The target, an RNA 2′-O ribose methyltransferase substrate binding domain-containing protein, has the sequence: MAGNSQRRGRRVTSKKGATIGSGGKNRAGLSGKGKTLPADERPWHKAYSGTEKLPQRTAWKQDKERRAAAEEGRAPKIGAPGTKDTTWGAGQRGVGKPARGAAAKAGGRAGGRTPTRGGPRVAPGRKSMPAKDAPELLVGRNPVVEALRAQVPATALYVAHGIDIDDRVNELVRTAADRGIAILEVGRPELDRMTGGVLHQGVGLQVPPFAYEIFEDLLAASVEHTAPLLVALDGVTDPRNLGAVIRSAAAFGAQGVFMPERRAAGITATAWRTSAGAAARVPVSQVTNLTRAIKACQQAGFMVVGLDADGETELYDLEAAVGPLVVVVGSEGRGLSRLVGETCDLRVSIPMVSEIESLNASVAAAVSLAEIARRRRES

The starting design is a 66-residue minibinder: MEELERAMDELNARLDAGDEVPSEEALSELEARVDELEAEYPGVDAGQPARYRNLLFRARKPRRKR

Computed backbone of the complex, before any changes:
Amino acid sequence: MAGNSQRRGRRVTSKKGATIGSGGKNRAGLSGKGKTLPADERPWHKAYSGTEKLPQRTAWKQDKERRAAAEEGRAPKIGAPGTKDTTWGAGQRGVGKPARGAAAKAGGRAGGRTPTRGGPRVAPGRKSMPAKDAPELLVGRNPVVEALRAQVPATALYVAHGIDIDDRVNELVRTAADRGIAILEVGRPELDRMTGGVLHQGVGLQVPPFAYEIFEDLLAASVEHTAPLLVALDGVTDPRNLGAVIRSAAAFGAQGVFMPERRAAGITATAWRTSAGAAARVPVSQVTNLTRAIKACQQAGFMVVGLDADGETELYDLEAAVGPLVVVVGSEGRGLSRLVGETCDLRVSIPMVSEIESLNASVAAAVSLAEIARRRRES
Amino acid sequence: MEELERAMDELNARLDAGDEVPSEEALSELEARVDELEAEYPGVDAGQPARYRNLLFRARKPRRKR
Repeated sequence: MAGNSQRRGRRVTSKKGATIGSGGKNRAGLSGKGKTLPADERPWHKAYSGTEKLPQRTAWKQDKERRAAAEEGRAPKIGAPGTKDTTWGAGQRGVGKPARGAAAKAGGRAGGRTPTRGGPRVAPGRKSMPAKDAPELLVGRNPVVEALRAQVPATALYVAHGIDIDDRVNELVRTAADRGIAILEVGRPELDRMTGGVLHQGVGLQVPPFAYEIFEDLLAASVEHTAPLLVALDGVTDPRNLGAVIRSAAAFGAQGVFMPERRAAGITATAWRTSAGAAARVPVSQVTNLTRAIKACQQAGFMVVGLDADGETELYDLEAAVGPLVVVVGSEGRGLSRLVGETCDLRVSIPMVSEIESLNASVAAAVSLAEIARRRRES
Repeated sequence: MEELERAMDELNARLDAGDEVPSEEALSELEARVDELEAEYPGVDAGQPARYRNLLFRARKPRRKR
């Protein structure tokens, strides 16, 4: 007697408001606490350990100098071109090592590639090929101003000696100083070499490489949640779409985002800016084989759903949305690749009132994540 | 429950290897045991019942050899 109806009644009774459904603590976390939590309270600690926030560290150092100068009654030594108050950022990520190695191999004696001359441009053989560990050098007055406004991490701002000062140059210098980014005045020949002859308009912003989470660590951390949510990208090559998806993932409490290394956008200054800084808060992984990563999620107990206009399940009918879930977002024109689509447990369609052929990939992701979040709040 | 956990671990291994999965009757019995687990221990590892249900869903899908 007690077993049958009392177990069901006990289950209902023990559902007490705060802990009901899919584990009330997880629902409370899903209902929006993730989107308002400070970065240091997120479950993916590695992304917020502070190494990607070089502007904050520079700002902290310059604020410390301002306080010290005030105590001594002197002018603070900050914001001047040529200061090196952020040297650890510039040298820590192997920048010094590739420069030493490249310079040694270049030798200069063998040909017209001499690093000692300004020539109209430097050969673009410096570090650009091994890309993932190398800093990004963002060039041009408008791109640099926009990146600085968007709080893109930066280790240095390079300004060519004797450039024509306009409103953009004034803004980017002021903004870099306010953020505590080192401002380095360099000769035009040196900036030409650094940029490989790309039109730089006298300015370059050094952006440190993004620190991706190891996928196995991202997955292991996510399974510690009652109802983890991951986003996978298949064929998303536009960094603006990547940034927008990361922003939505942060807003709706996803534990992480992952995508393949090849044929996909990486975290550049553009993707970071479009994410509105969410790339520093949400773990992001690159994987060598997307299908294998999806199968690892399946083995860990995730339901894997692929967004597909022809999906057999409508988004609003996705009952699995309240449990461990991976949402796979495909490219705008081609959708999911065949193998990825076949690997998914379900393919999910977004109901629309008109006959639009496709949604933008980031819009499809945002709509799906919003519905998942809505459903998790009600369960 | 060690018996359910062992059964679900075995199912997971079969799915990973592409091996034959249990009959629908066996899967339905496992599902019923998952429902009982959730009812008797609400809030204890609340994510585990959902993970088990996801495995059972996958076991019911048509499979293809690689």

The site centres on the end of a target helix (Q298 to A300), the loop after it (G301, F302) and the strand residues M303 and L346, bordered by loops carrying T226, P324 and D345. The binder meets it with helices 1 and 3, often through hydrogen bonds to the target's backbone. All structures and binding effects described here are computed, and none is measured.

## Round 1: position 12

Predicted binding after mutating N to D at position 12 is far weaker than for the starting design, which is the current lead. On binder helix 1, N12 rests against target Q299 and hydrogen-bonds to its backbone, whereas the variant has no reliable placement on the target. Aspartate is similar in size but is charged and lacks the amide NH₂, which suggests that this spot needs a hydrogen-bond donor or tolerates negative charge poorly.

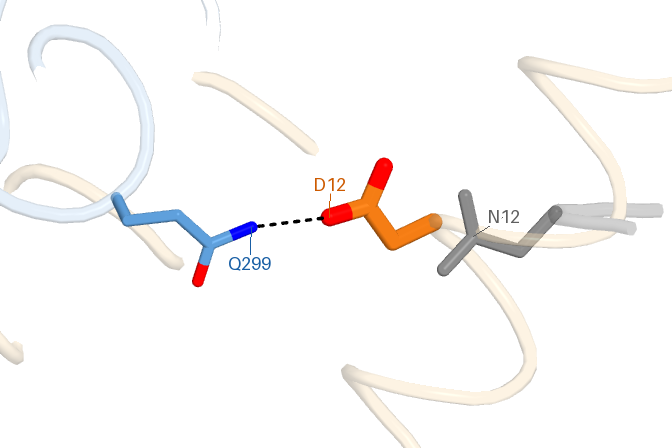
N to D at position 12 beside target Q299, with the old side chain gray, the new one orange and the target's residues blue. These views use one predicted model apiece and draw its polar contacts as dashes; the discussion ignores those that don't recur across predictions.

## Round 2: position 57

With F to N at position 57, modelled binding strength seems far lower than for the current lead. The ring of F57, on helix 3, covers target M303, D345 and L346. No dependable complex emerges with asparagine, probably because a small polar group cannot replace that ring against methionine and leucine.

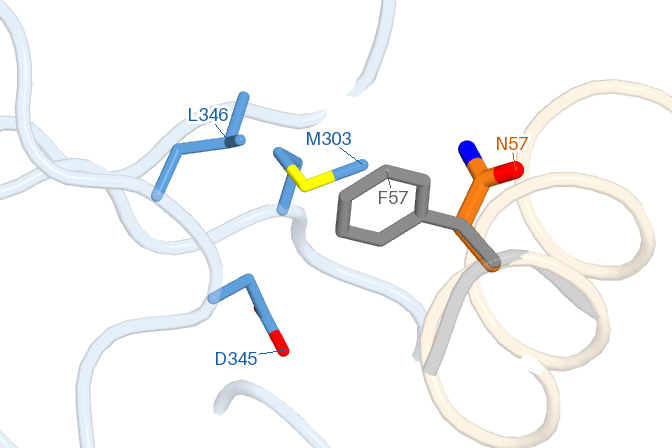
F to N at position 57, overlaid on the earlier pose, with target M303, D345 and L346.

## Round 3: positions 42 and 58

Following P to E at position 42 and R to N at position 58, predicted binding is sharply reduced. P42 lies in a binder loop without lasting target contact. R58, on helix 3, hydrogen-bonds to the backbone of target Q298 and F302 and forms a salt bridge with D345. Asparagine has neither that reach nor that charge, making it the likelier cause, although the variant's placement is uncertain and losing the proline may also matter.

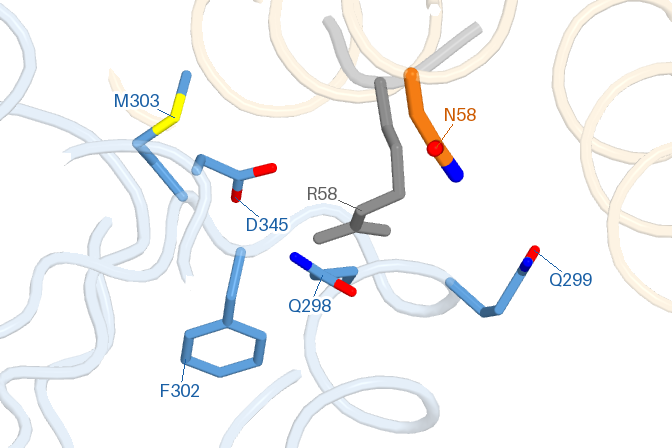
R to N at position 58, with target Q298, F302 and D345.

## Round 4: positions 54 and 58

With N to K at position 54 and R to Y at position 58, computed affinity sinks far below that of the current lead. N54, on helix 3, hydrogen-bonds to the backbone of target G301 and P324 while lying against F302 and M303. Lysine may be too long for this niche, and tyrosine cannot keep the salt bridge of R58. The variant finds no convincing fit.

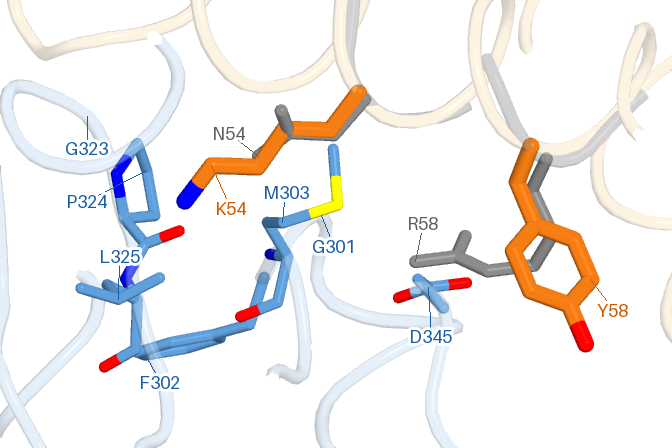
N to K at position 54 and R to Y at position 58, overlaid on the earlier pose near target G301, P324 and D345.

## Round 5: positions 54 and 58

Swapped into the current lead, N to I at position 54 and R to L at position 58 severely impair predicted binding. Neither side chain can form the original hydrogen bonds, and no clear bound arrangement results. Hydrophobic bulk appears a poor substitute for polar groups facing exposed backbone, though the two effects cannot be separated.

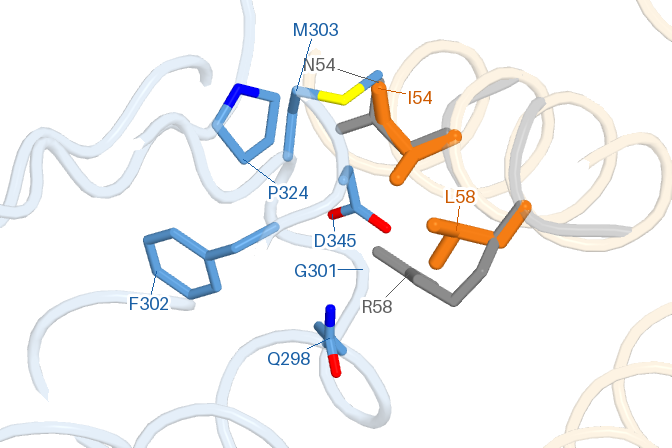
N to I at position 54 and R to L at position 58, overlaid on the earlier pose near target G301, F302 and D345.

## Round 6: positions 47 and 51

The mutations are G to N at position 47 and R to Y at position 51. Predicted affinity worsens greatly. Both sit on helix 3, where G47 only grazes target T226 and R51 lies against G301. A rigid ring may fit less well than flexible arginine, but without a trustworthy structure or a single mutant, neither change can be blamed.

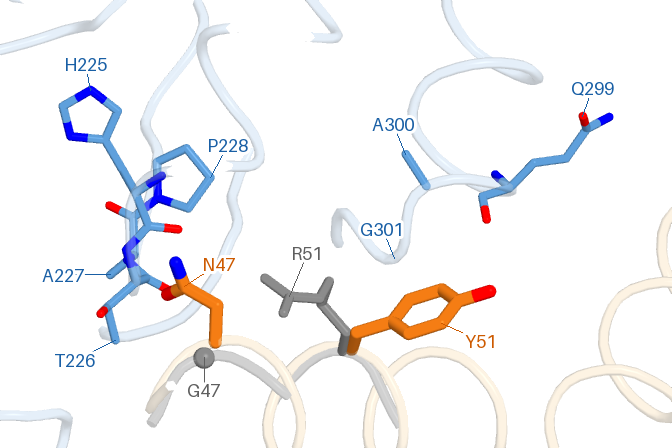
G to N at position 47 and R to Y at position 51, overlaid on the earlier pose near target T226 and G301.

## Round 7: positions 40 and 47

Binding after E to W at position 40 and G to D at position 47 is predicted to be much weaker. E40, on helix 2, has no persistent target contact, and G47 has very little, so lost contacts do not explain the result. The variant's position is unresolved; an exposed tryptophan or a charge beside the target's T226 loop could each be costly.

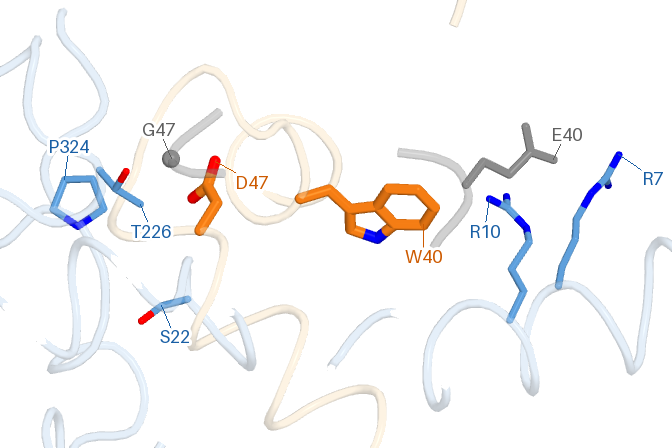
E to W at position 40 and G to D at position 47, overlaid on the earlier pose, with target R7, R10, T226 and P324.

## Round 8: positions 58 and 61

With R to P at position 58 and K to H at position 61, computed binding strength seems much lower than for the current lead. K61, on helix 3, leans on target D345 and hydrogen-bonds to its backbone. The pair removes both positive side chains that engage this aspartate, and proline may also distort the helix. The variant cannot be placed with confidence.

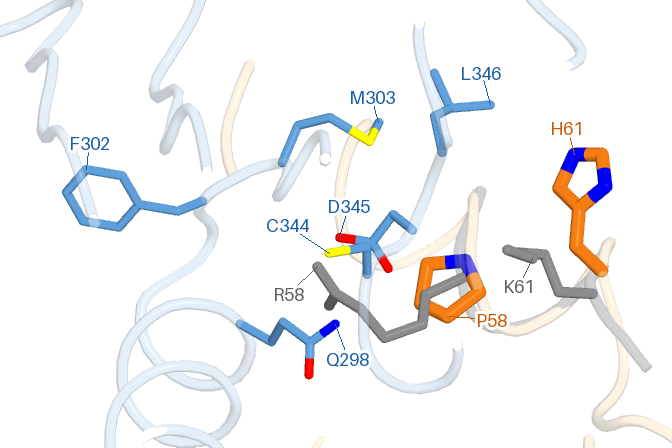
R to P at position 58 and K to H at position 61, overlaid on the earlier pose near target Q298, F302 and D345.

## Round 9: positions 39 and 58

Following A to S at position 39 and R to E at position 58, modelled binding is greatly reduced. A39, on helix 2, makes no regular contact with the target. Glutamate at 58 would face target D345 with a like charge, which plausibly explains the lack of a well-defined complex, although this mutation is not tested alone.

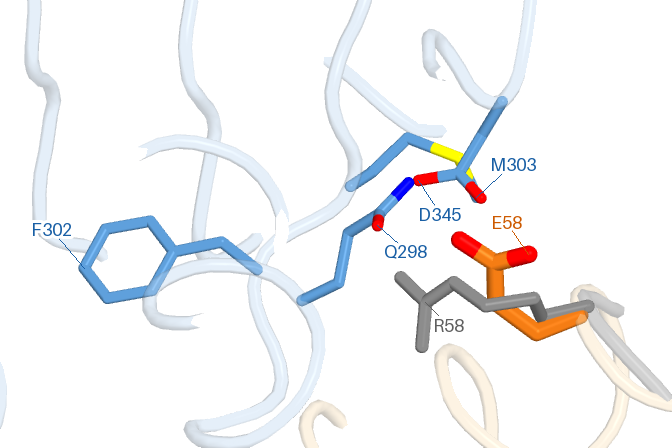
R to E at position 58, overlaid on the earlier pose near target Q298, F302 and D345.

## Round 10: positions 51 and 54

With R to K at position 51 and N to Y at position 54, expected affinity falls far below that of the current lead. Both original residues meet target G301, and the new contacts cannot be established. Lysine preserves the charge at 51, so suspicion falls more on tyrosine, which is probably too large to reproduce the backbone hydrogen bonds of N54.

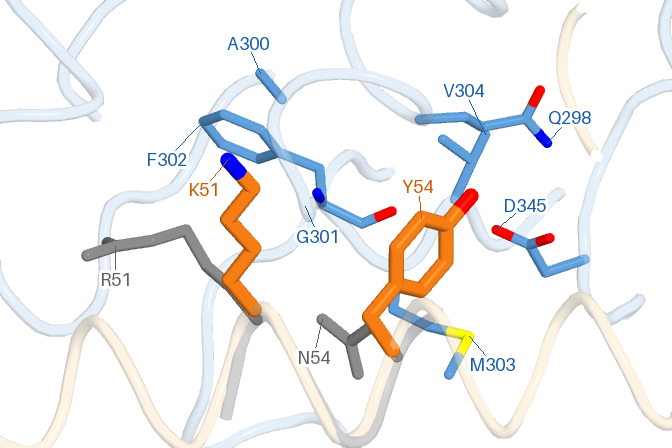
R to K at position 51 and N to Y at position 54, overlaid on the earlier pose near target G301, F302 and M303.

## Round 11: position 55

Introduced into the current lead, L to F at position 55 boosts predicted binding. L55, on helix 3, just brushes target Q298, whereas F55 settles against Q299 and G301. The binder shifts, and its N54 loses contact with target F302. The broad ring seems to repay that loss by covering the end of the target helix, and it is carried forward.

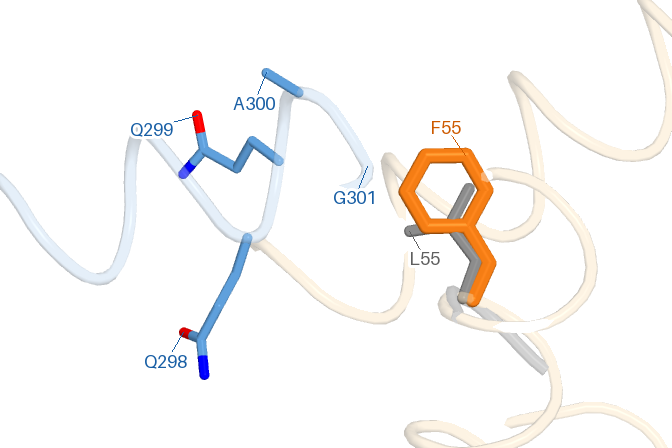
L to F at position 55, with target Q298, Q299, A300 and G301.

## Round 12: positions 28 and 47

This round brings S to D at position 28 and G to N at position 47. Computed affinity improves. Position 28, on helix 2, has no stable target contact before or after. With a shift of the binder, N47 hydrogen-bonds to the backbone of target H225 and A227 and rests on T226 and P324, where glycine offered almost nothing. This foothold is the likely source of the gain, though D28 may contribute, and both join the current lead. The same asparagine appears in round 6, so that loss may reflect Y51 or the absence of F55.

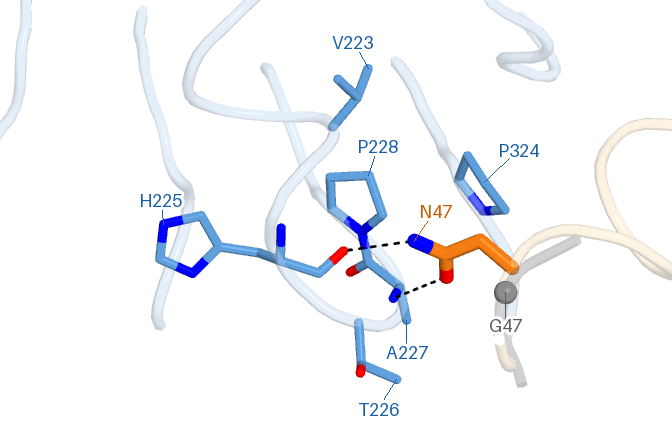
G to N at position 47, with target H225, T226, A227 and P324.

## Round 13: positions 12 and 47

Modelled binding after N to Q at position 12 and N to F at position 47 is far weaker. Q12 keeps the contacts of N12 with target Q299. F47 lies against target V223, T226, P228 and P324, and the binder moves, bringing its A50 onto P324. The backbone hydrogen bonds of N47 are gone, however, and may be worth more than the added packing, although a cost from the longer glutamine cannot be excluded.

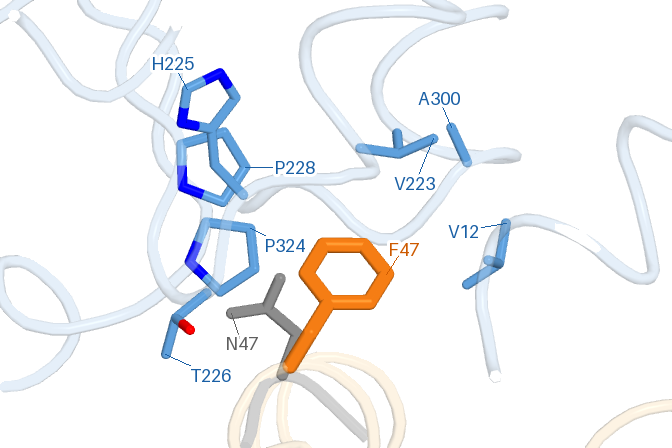
N to F at position 47, with target V223, T226, P228 and P324.

## Round 14: positions 47 and 57

With N to T at position 47 and F to W at position 57, predicted binding strength seems lower than for the current lead. T47 keeps the bond to target A227 and the contact with P324 but loses H225 and T226, while W57 covers the same residues as F57. Binder R51 gains hydrogen bonds to the backbone of target V223 and A300, and R58 loses its bond to Q298. Either threonine's shorter reach or tryptophan's bulk could be responsible.

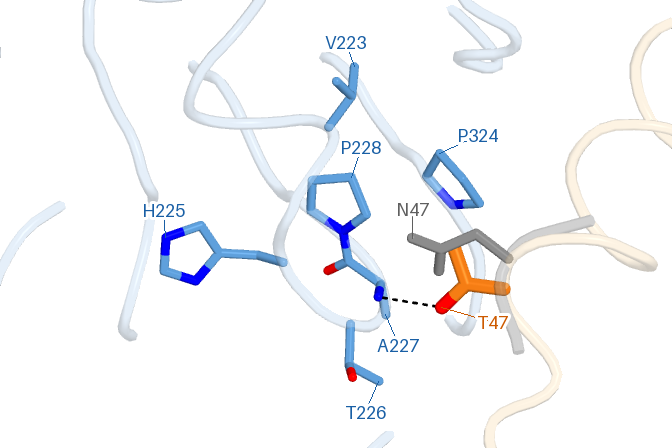
N to T at position 47, with target H225, T226, A227 and P324.

## Round 15: positions 16 and 62

Following D to A at position 16 and P to V at position 62, predicted binding is enhanced, and both mutations are kept. On helix 1, A16 still touches target Q299 but gives up the hydrogen bond made by D16. Position 62, on helix 3, has no consistent target contact in either form. The contacts do not explain the gain; one possibility is that both new residues suit a helix better than the old ones.

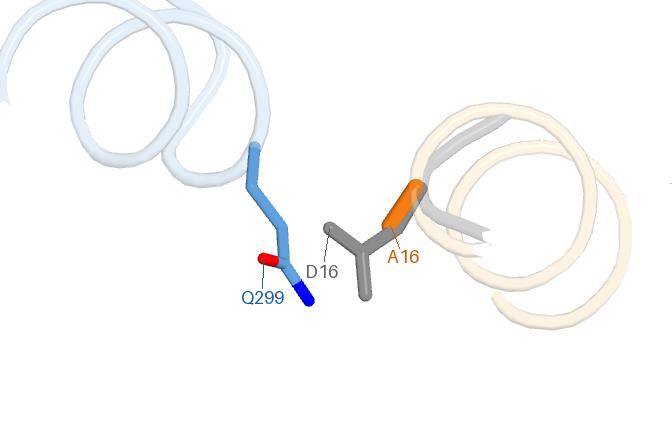
D to A at position 16 beside target Q299, with the old binder overlaid on the new pose.

## Round 16: position 46

With A to G at position 46, computed affinity stays roughly level with that of the current lead. The binder shifts, but either residue at this loop position only skims target T226, so the methyl group seems to matter little. The current lead keeps A46.

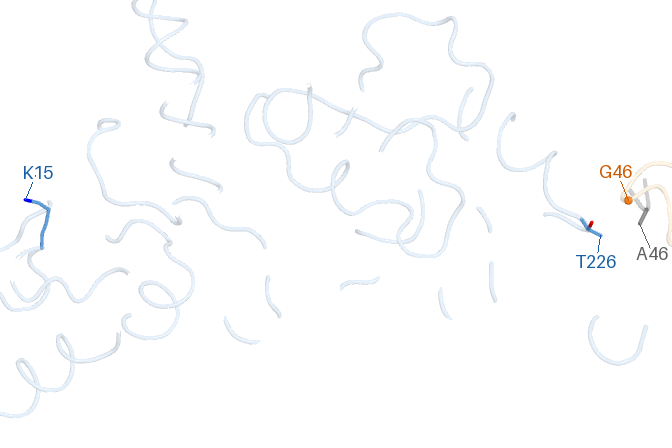
A to G at position 46, with target K15 and T226.

## The resulting design

The best design carries A16, D28, N47, F55 and V62 and is predicted to bind far better than the start, with a confidently modelled interface. Its sequence is: MEELERAMDELNARLAAGDEVPSEEALDELEARVDELEAEYPGVDANQPARYRNFLFRARKVRRKR

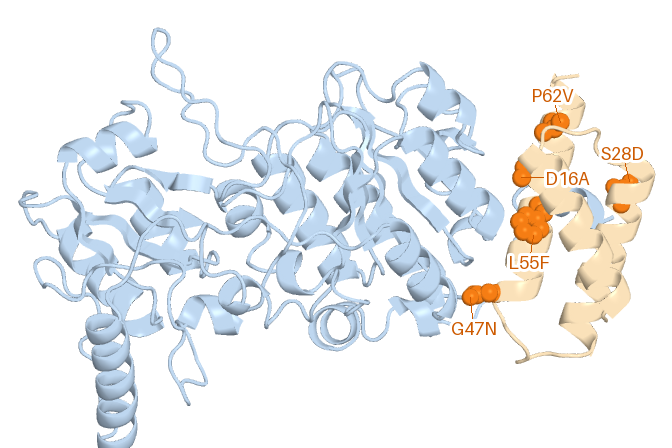
The whole final complex, with the target pale blue, the binder pale orange and side chains that differ from the start as orange spheres.

The predictions favor a binder that offers hydrogen bonds to this target's exposed backbone. Compact, neutral amides serve at binder positions 12 (to Q299), 47 (to H225 and A227) and 54 (to G301). Long, positive side chains suit 58 and 61, with arginine linking the backbone of target Q298 and F302 to the charge of D345, and lysine reaching the backbone of C344 and D345. Phenylalanine is favored at 57, over target M303 and L346, and at 55, where it joins binder R51 against target G301.

The predictions disfavor aspartate at 12 and a small polar residue at 57. On the less direct evidence of paired mutations, they also disfavor replacing N54 or R58, placing tyrosine at 51, and putting an acidic or aromatic residue at 47. Added bulk appears most useful where it fills a gap without displacing a side chain that bonds to the target's backbone.